User: The target is a bacterial CMP/dCMP-type deaminase domain-containing protein: MAELIAKSDGAELLEKARQITKKRLADDAKQVRVDYLKNKPMGKGNVASAEVRLGDGETLRKHGTSRAKPIDKPKPKSQGGHFEPSIDSHSGRVMDTDSEYKVLSALADDLIEKYGDDAVKMKGKIHLYTEMSPCESCARVIEQFKEMFPEIKVDISWDMTYGAHSH

The starting design is a 63-residue minibinder: QREALEAYEVLVDLLEIRSDGELSSRRARLASRFLSEMLEAIERGERSPREVVEEALRRFFSQ

The predicted pose of the binder on its target:
């Protein structure tokens, strides 16, 4: 590991670190599934695990499911929250229980609680792992996160891709 | 081993964050060499992961 890292260029360095982080967050998600979803298979709810690493060395962590716990349904931006959930183009449902929407809303709360007015200026990187690939509605919430925190880079990873989106 | 991987994750993230997202090949190679030496020191119990991160920040990203 150490010798291989020493010979890597910048892109390889980032990709190797990304895969290590993805593996750790995926393992966290497996534990979240045990803890909150009775270890049901992935088609029975989604898990997202995320962490924000900031330039000051701080790390903020959240995980959530597409079910009631561990994160309650956040208020939409129109009602005083941070992000506006989308309507799923296929089903017509408001996507306000998606694990990504919940996790990103909770991390925004944590960033604002910790940094106040400086939160929108913080430099950092968020690693967002989700078991199933982000749907269109999740992508729109991710874009809102980027707009609110323009100095936080976003890295999204997942393990499953479906031909038809599922929630 | 696990401590070394965690130090690696933190250091690469901090390099990316502090370099404003731009990791040149030369800077990445220098950082990789430093990381290799420090990971070995962590495995030998000579340095803590926190000490390695603090040294990297001072060495590569002084303010």
């Amino acid at each position: 590991m150490a010798e291989l890292i020493a010979k890597s260029d910048g892109a390889e360095l980032l990709e190797k670190a990304r895969q290590i982080t993805k593996k750790r967050l995926a393992d966290d998600a497996k534990q979240v599934r045990v803890d909150y979803l009775k270890n049901k298979p992935m088609g029975k709810g989604n898990v997202a695990s995320a962490e924000v690493r900031l330039g000051d060395g701080e790390t903020l962590r959240k995980h959530g499911t597409s079910r009631a716990k561990p994160i309650d349904k956040p208020k939409p931006k129109s009602q005083g929250g941070h992000f506006e959930p989308s309507i799923d183009s296929h089903s017509g449902r408001v996507m306000d229980t998606d694990s990504e929407y919940k996790v990103l809303s909770a991390l925004a709360d944590d960033l604002i609680e910790k940094y106040g007015d400086d939160a929108v200026k913080m430099k950092g990187k968020i690693h967002l792992y989700t078991e199933m690939s982000p749907c269109e509605s999740c992508a729109r919430v991710i874009e809102q996160f980027k707009e609110m925190f323009p100095e936080i880079k976003v890295d999204i990873s997942w393990d499953m891709t479906y031909g038809a989106h599922s929630h | 081993q696990r401590e070394a991987l965690e130090a690696y994750e933190v250091l690469v993230d901090l390099l990316e964050i502090r370099s404003d997202g731009e990791l040149s090949s030369r800077r990445a190679r220098l950082a990789s060499r430093f990381l290799s030496e420090m990971l070995e020191a962590i495995e030998r119990g000579e340095r803590s992961p926190r000490e390695v991160v603090e040294e990297a920040l001072r060495r590569f990203f002084s303010q």

Where do they meet?

Reply: The binder's first helix lies across a hydrophobic helical face formed by target Leu13, Leu14, Ala17 and Ile20, and reaches strands bearing Glu51, Arg53 and Lys125. Its second helix meets the target's N-terminal end. All structures and binding outcomes here are computed, not measured. Each candidate is compared with its parent, the best design so far.

User: What about changing binder Glu16 to Lys, Asp20 to Asn, Ala28 to Gln and Ser32 to Lys?

Reply: Glu16 and Asp20 form salt bridges with target Lys125 and Lys123, respectively; Ala28 grazes the target, and Ser32 meets its Ile5 and Ala6. The candidate is expected to be a weaker binder. It has no reliable pose, but removing acids beside target lysines may contribute.

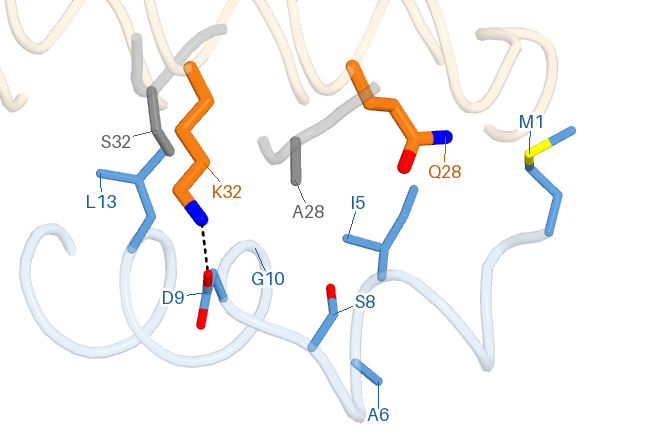
Ser32 to Lys and Ala28 to Gln near target Ile5, Ala6 and Leu13, with old side chains gray, new ones orange and target residues blue. In every panel, a dashed line is a polar contact in that particular model; a bond that most other predictions lack is treated as absent in the text.

User: And Tyr8 to Arg, Ile17 to Val, Ser32 to Ala and Ser36 to Phe?

Reply: Tyr8 covers target Ile5, Leu13 and Ile20, Ile17 rests against the strands, and both serines hydrogen-bond to target backbone. These changes are predicted to impair binding. The placement is uncertain, so lost packing and hydrogen bonds are only plausible causes.

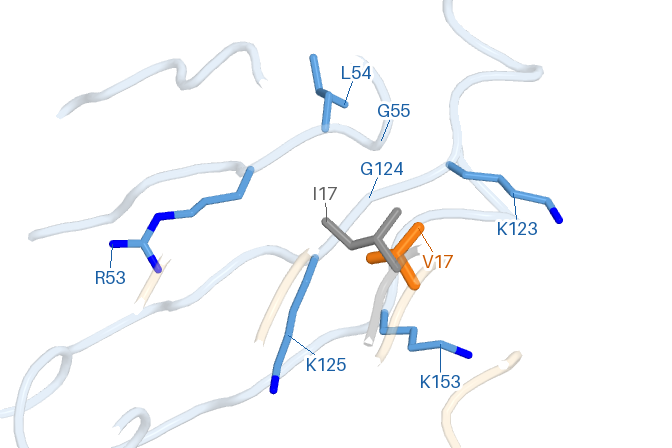
Ile17 to Val beside target Arg53, Lys123 and Gly124.

User: What of Leu5 to Val, Glu9 to Asp and Ile17 to Met?

Reply: Leu5 touches target Met1 and Ile20, Glu9 pairs with target Arg24, and Ile17 meets the strands. Weaker binding is expected, with no dependable pose. The shorter side chains at 5 and 9 may fall short of their partners.

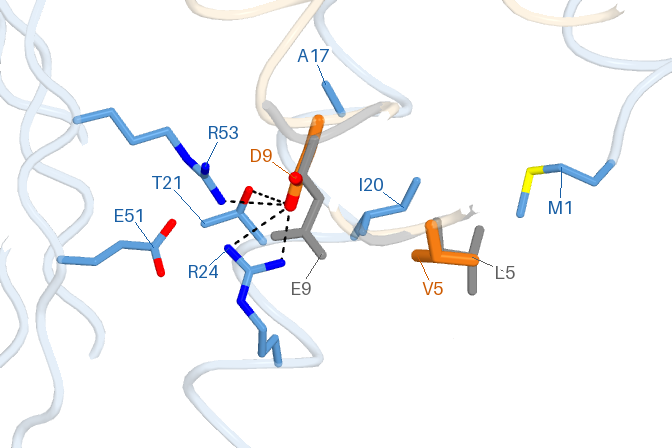
Glu9 to Asp and Leu5 to Val near target Ile20 and Arg24.

User: What does Leu15 to Phe do alone?

Reply: Leu15, in the first helix, has no consistent target contact. Predicted binding is about the same, and Phe15 also stays off the target. The parent is kept.

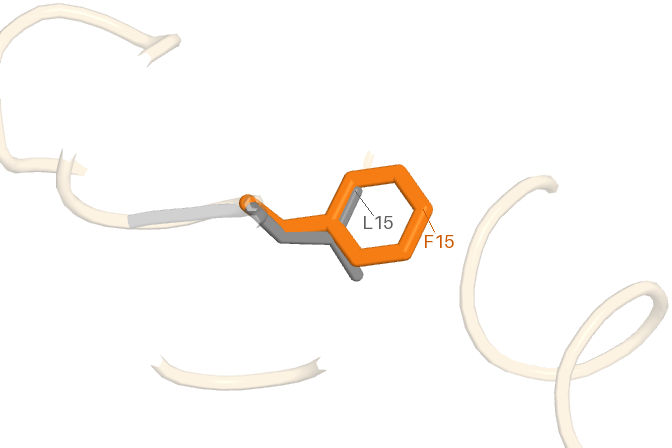
Leu15 to Phe, with no target residue close enough to draw.

User: How about Tyr8 to Leu, Asp13 to Tyr and Ser36 to Met?

Reply: Tyr8 covers the hydrophobic face, Asp13 engages target Arg53 and His127, and Ser36 meets target Ala2. Binding is expected to be similar, so the parent stays. Leu8 loses contact, while Tyr13 hydrogen-bonds to target Thr21, and binder Met36 and Leu35 reach target Leu13. Gains may offset losses.

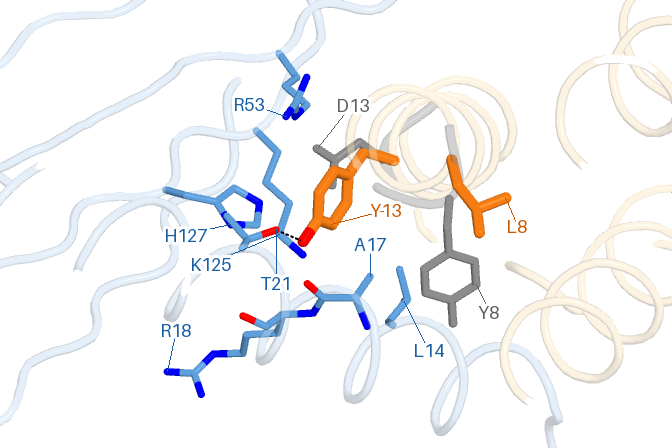
Asp13 to Tyr and Tyr8 to Leu, with target Ala17, Thr21 and Arg53.

User: And Val12 to Phe, Leu14 to Met and Leu35 to Met?

Reply: Val12 sits against target Leu13, Leu14 and Ala17; binder Leu14 touches target Gly55, and Leu35 skims target Leu13. Little difference in binding is predicted, and nothing carries forward. Phe12 keeps the same partners and Met14 adds target Arg53, suggesting that extra bulk is tolerated here.

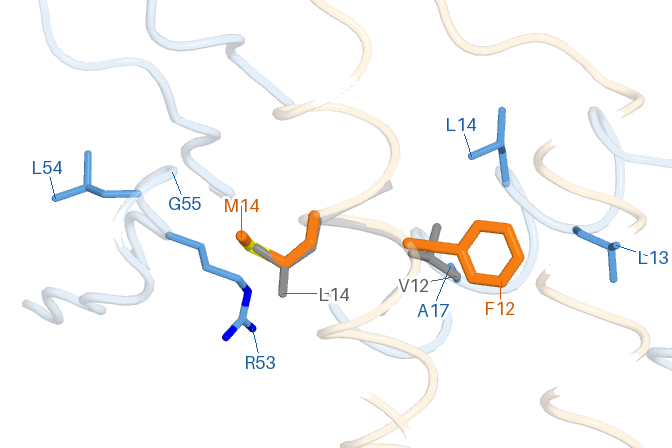
Val12 to Phe and Leu14 to Met near target Leu13, Ala17 and Gly55.

User: What about Leu5 to Ile, Glu9 to Gly and Leu14 to Lys?

Reply: Leu5 and Glu9 both touch target Ile20, and binder Leu14 meets target Gly55. This is expected to be a weaker binder. Its position is unresolved, though glycine removes side-chain contacts and could loosen the helix.

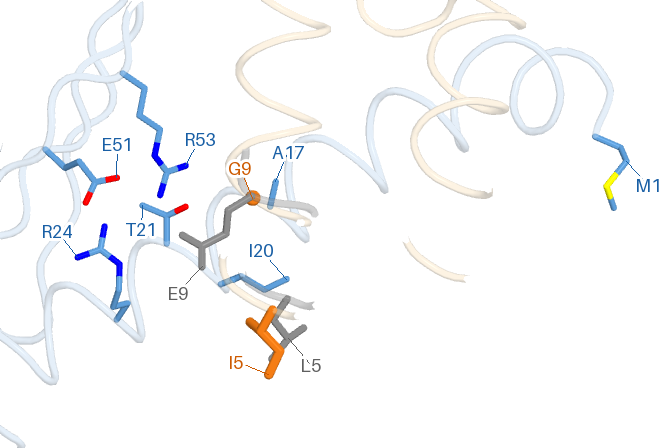
Glu9 to Gly and Leu5 to Ile near target Ile20 and Thr21.

User: What happens with Glu9 to Asp, Asp13 to Pro, Gly21 to Asp and Arg33 to Phe?

Reply: Glu9 and Asp13 pair with target Arg24 and Arg53, while Gly21 and Arg33 make little or no contact. The set is predicted to impair binding severely. No trustworthy pose emerges. Proline is a suspect, since it removes a charge and tends to break helices, but its effect is not isolated.

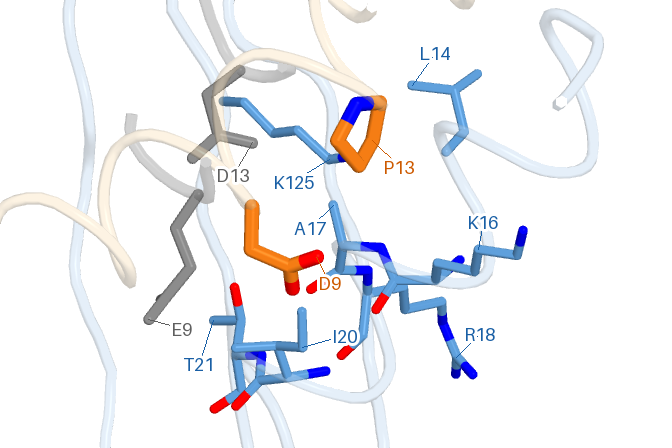
Glu9 to Asp and Asp13 to Pro, overlaid on the parent's pose near target Ala17 and Thr21.

User: And Gln1 to Ser, Glu9 to Lys, Val10 to Gln and Arg26 to Ser?

Reply: Gln1 and Arg26 lie off the interface, and Val10 touches target Arg53. Glu9 pairs with target Arg24 but also sits near the target's negative Glu51. The candidate is expected to be a stronger binder and becomes the parent. Lys9 forms a salt bridge with that Glu51, binder Glu6 takes over target Arg24, and Gln10 still meets target Arg53. Better charge pairing is the likely reason, despite target arginines near Lys9, though the four changes come together.

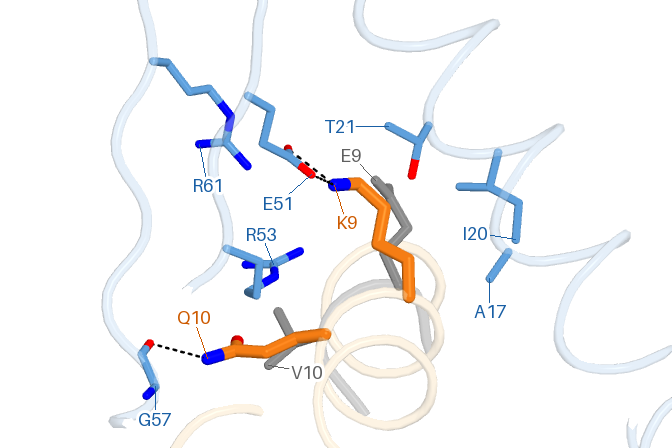
Glu9 to Lys and Val10 to Gln near target Glu51, Arg53 and Arg61.

User: What of Gln10 to Phe, Val12 to Ser, Ser32 to Ala and Ser36 to Phe?

Reply: Gln10 touches target Arg53, Val12 sits on the hydrophobic face, and the serines hydrogen-bond to the backbone of target Ser8 and Ala2. Much weaker binding is expected. The binder cannot be placed reliably; a polar residue at 12 and the missing serine hydroxyls could both matter.

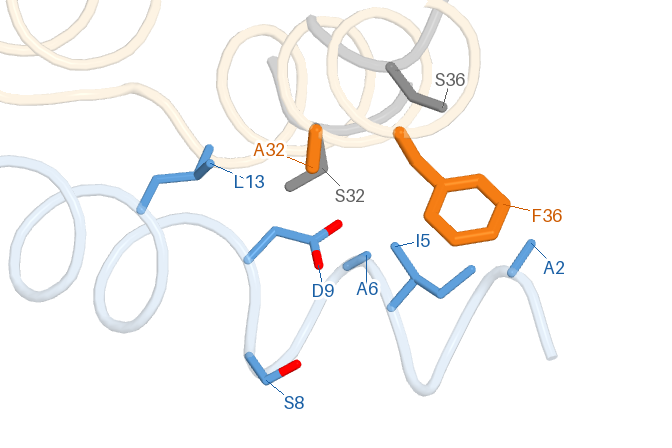
Ser36 to Phe and Ser32 to Ala near target Ala2, Ala6 and Ser8.

User: How does Gly21 to Trp fare?

Reply: This loop glycine only brushes target Leu14 and Lys153. The change is predicted to impair binding. Trp21 lies against target Gly10, Leu13 and Leu14, but binder Asp20 loses its salt bridge to target Lys123, and binder Leu35 leaves target Ile5. The large ring may reshape the loop at a cost greater than its added packing.

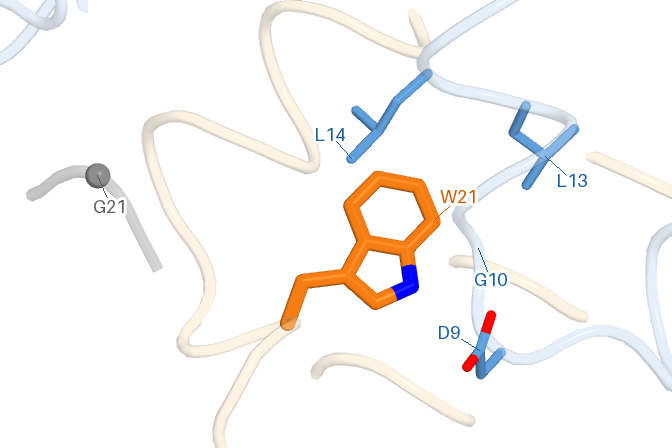
Gly21 to Trp near target Gly10, Leu13 and Leu14, with the parent overlaid on the new pose.

User: And Ser1 to Asp, Gln10 to Phe, Ser26 to Arg and Leu39 to Ile?

Reply: Neither serine has a steady partner; Gln10 meets target Arg53, and Leu39 grazes target Ile5. Predicted binding hardly moves, so the parent remains. Phe10 touches target Arg53 and Gly57. It seems tolerated, which suggests that the other changes caused the large loss in the earlier Phe10 candidate.

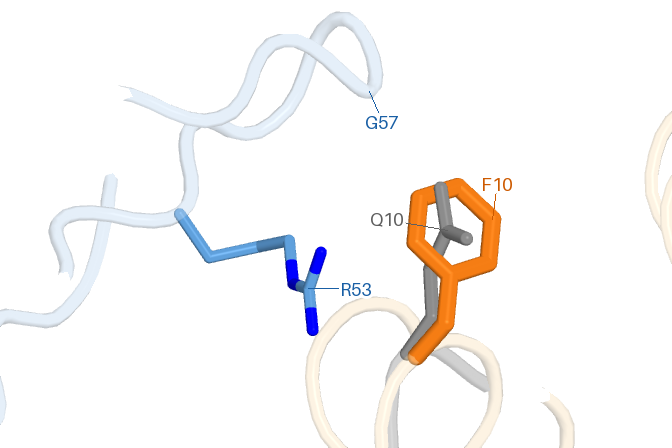
Gln10 to Phe beside target Arg53 and Gly57.

User: What does Leu15 to Phe do in this parent?

Reply: Leu15 still has no lasting target contact. The change is predicted to improve binding greatly and is carried forward. Phe15 stays off the target too, but binder Arg18, Leu23 and Val53 gain packing against target Gly55, Leu13 and Gly57, respectively, while some hydrogen bonds to target backbone disappear. The ring may adjust how the binder's helices sit together. The contacts do not explain the size of the gain, or why the same change is neutral in the starting design.

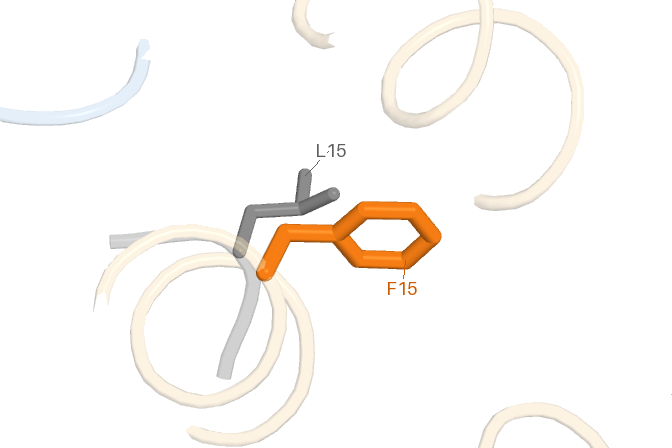
Leu15 to Phe, with no target residue within drawing range.

User: How about Glu16 to Leu, Leu39 to Ile and Glu40 to Asp?

Reply: Glu16 touches target Leu14 and pairs with target Lys125; the other two lack steady contacts. A stronger binder is expected, and this becomes the parent. Leu16 gives up the salt bridge but stays against target Leu14, Ile39 reaches target Ile5, and Asp40 skims target Ala2. A better hydrophobic match may be responsible, though no single change can be credited.

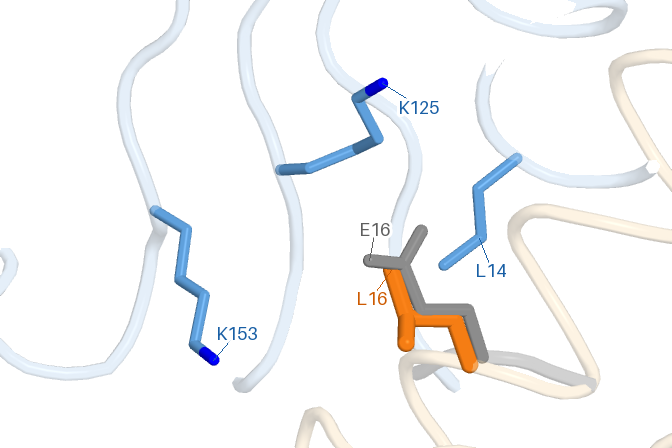
Glu16 to Leu near target Leu14, Lys125 and Lys153.

User: And Gln10 to Arg?

Reply: Gln10 rests against target Arg53. This change is predicted to impair binding. Arg10 hydrogen-bonds to the backbone of target Gly57 but brings positive charge beside Arg53, and binder Arg50 loses its salt bridge with target Glu58. Repulsion is plausible, since uncharged Val, Gln and Phe all appear tolerated here.

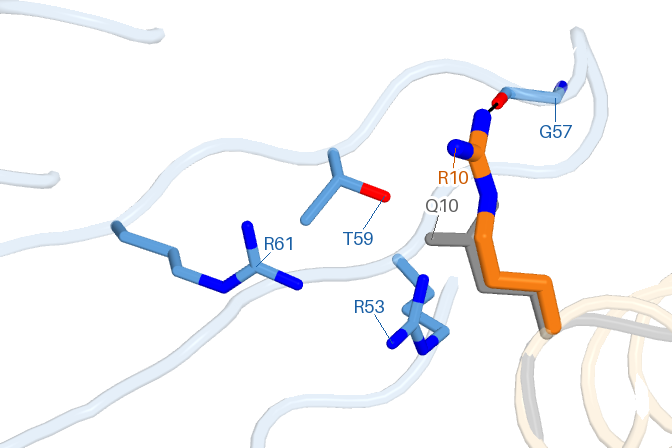
Gln10 to Arg near target Arg53, Gly57 and Arg61.

User: What about Ala4 to His, Lys9 to Arg, Leu23 to Phe and Ser36 to Gln?

Reply: Ala4 grazes target Met1, Lys9 pairs with target Glu51, Leu23 touches target Leu14, and Ser36 hydrogen-bonds to target Ala2. The candidate is expected to be a far weaker binder. Arg9 keeps the salt bridge and Phe23 keeps its packing, but Gln36 loses contact, and binder Tyr8 and Ser32 leave target Ile5 and Ala6. A looser hold on the target's N-terminal helix may explain it.

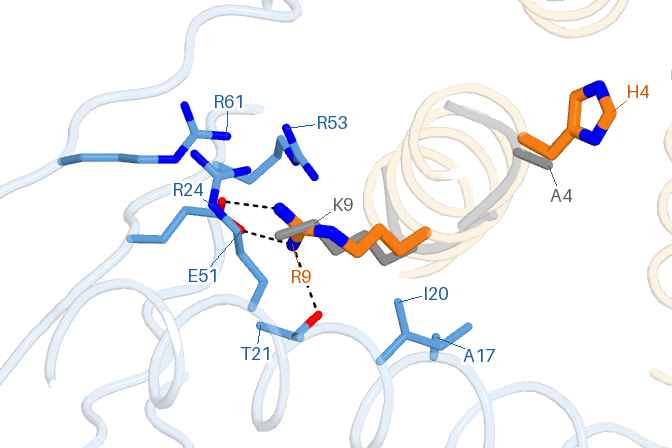
Lys9 to Arg and Ala4 to His, with target Ile20, Arg24 and Glu51.

User: Which design is best overall?

Reply: It is the parent that carries Leu16: SREALEAYKQLVDLFLIRSDGELSSSRARLASRFLSEMIDAIERGERSPREVVEEALRRFFSQ

It combines Gln1 to Ser, Glu9 to Lys, Val10 to Gln, Leu15 to Phe, Glu16 to Leu, Arg26 to Ser, Leu39 to Ile and Glu40 to Asp. It is expected to be a far stronger binder than the start, and its interface is modelled with confidence.

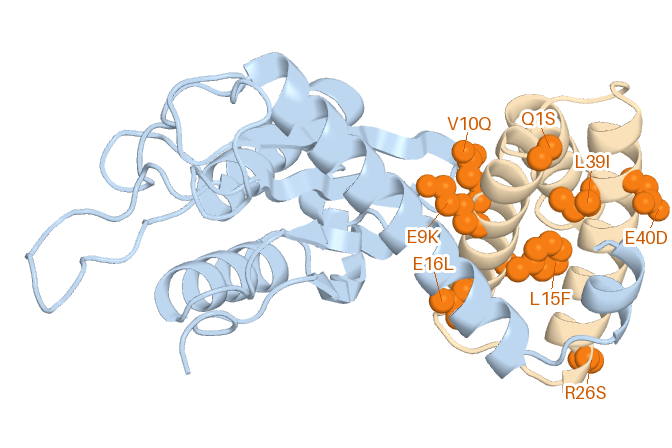
The final complex, with the target pale blue, the binder pale orange and side chains that differ from the start as orange spheres.

User: What does this target want from a binder?

Reply: The predictions favor a first helix that lays Leu5, Tyr8, Val12 and Leu16 on the target's hydrophobic face, with Ile17 against the strands. Around these they favor matched charges: binder Glu6 with target Arg24 and Arg61, Lys9 with target Glu51, Asp13 with target Arg53 and Lys125, and Asp20 with target Lys123. On the second helix, small Ser32 and Ser36 and hydrophobic Leu35 and Ile39 fit the target's N-terminal helix. Binder Phe15 appears to help indirectly, depending on the surrounding sequence.

Single changes argue against arginine at binder position 10 and tryptophan at 21. Less certainly, because the changes come in groups, the predictions disfavor glycine or proline within the first helix, a polar residue at 12, and replacing both serines that face the target.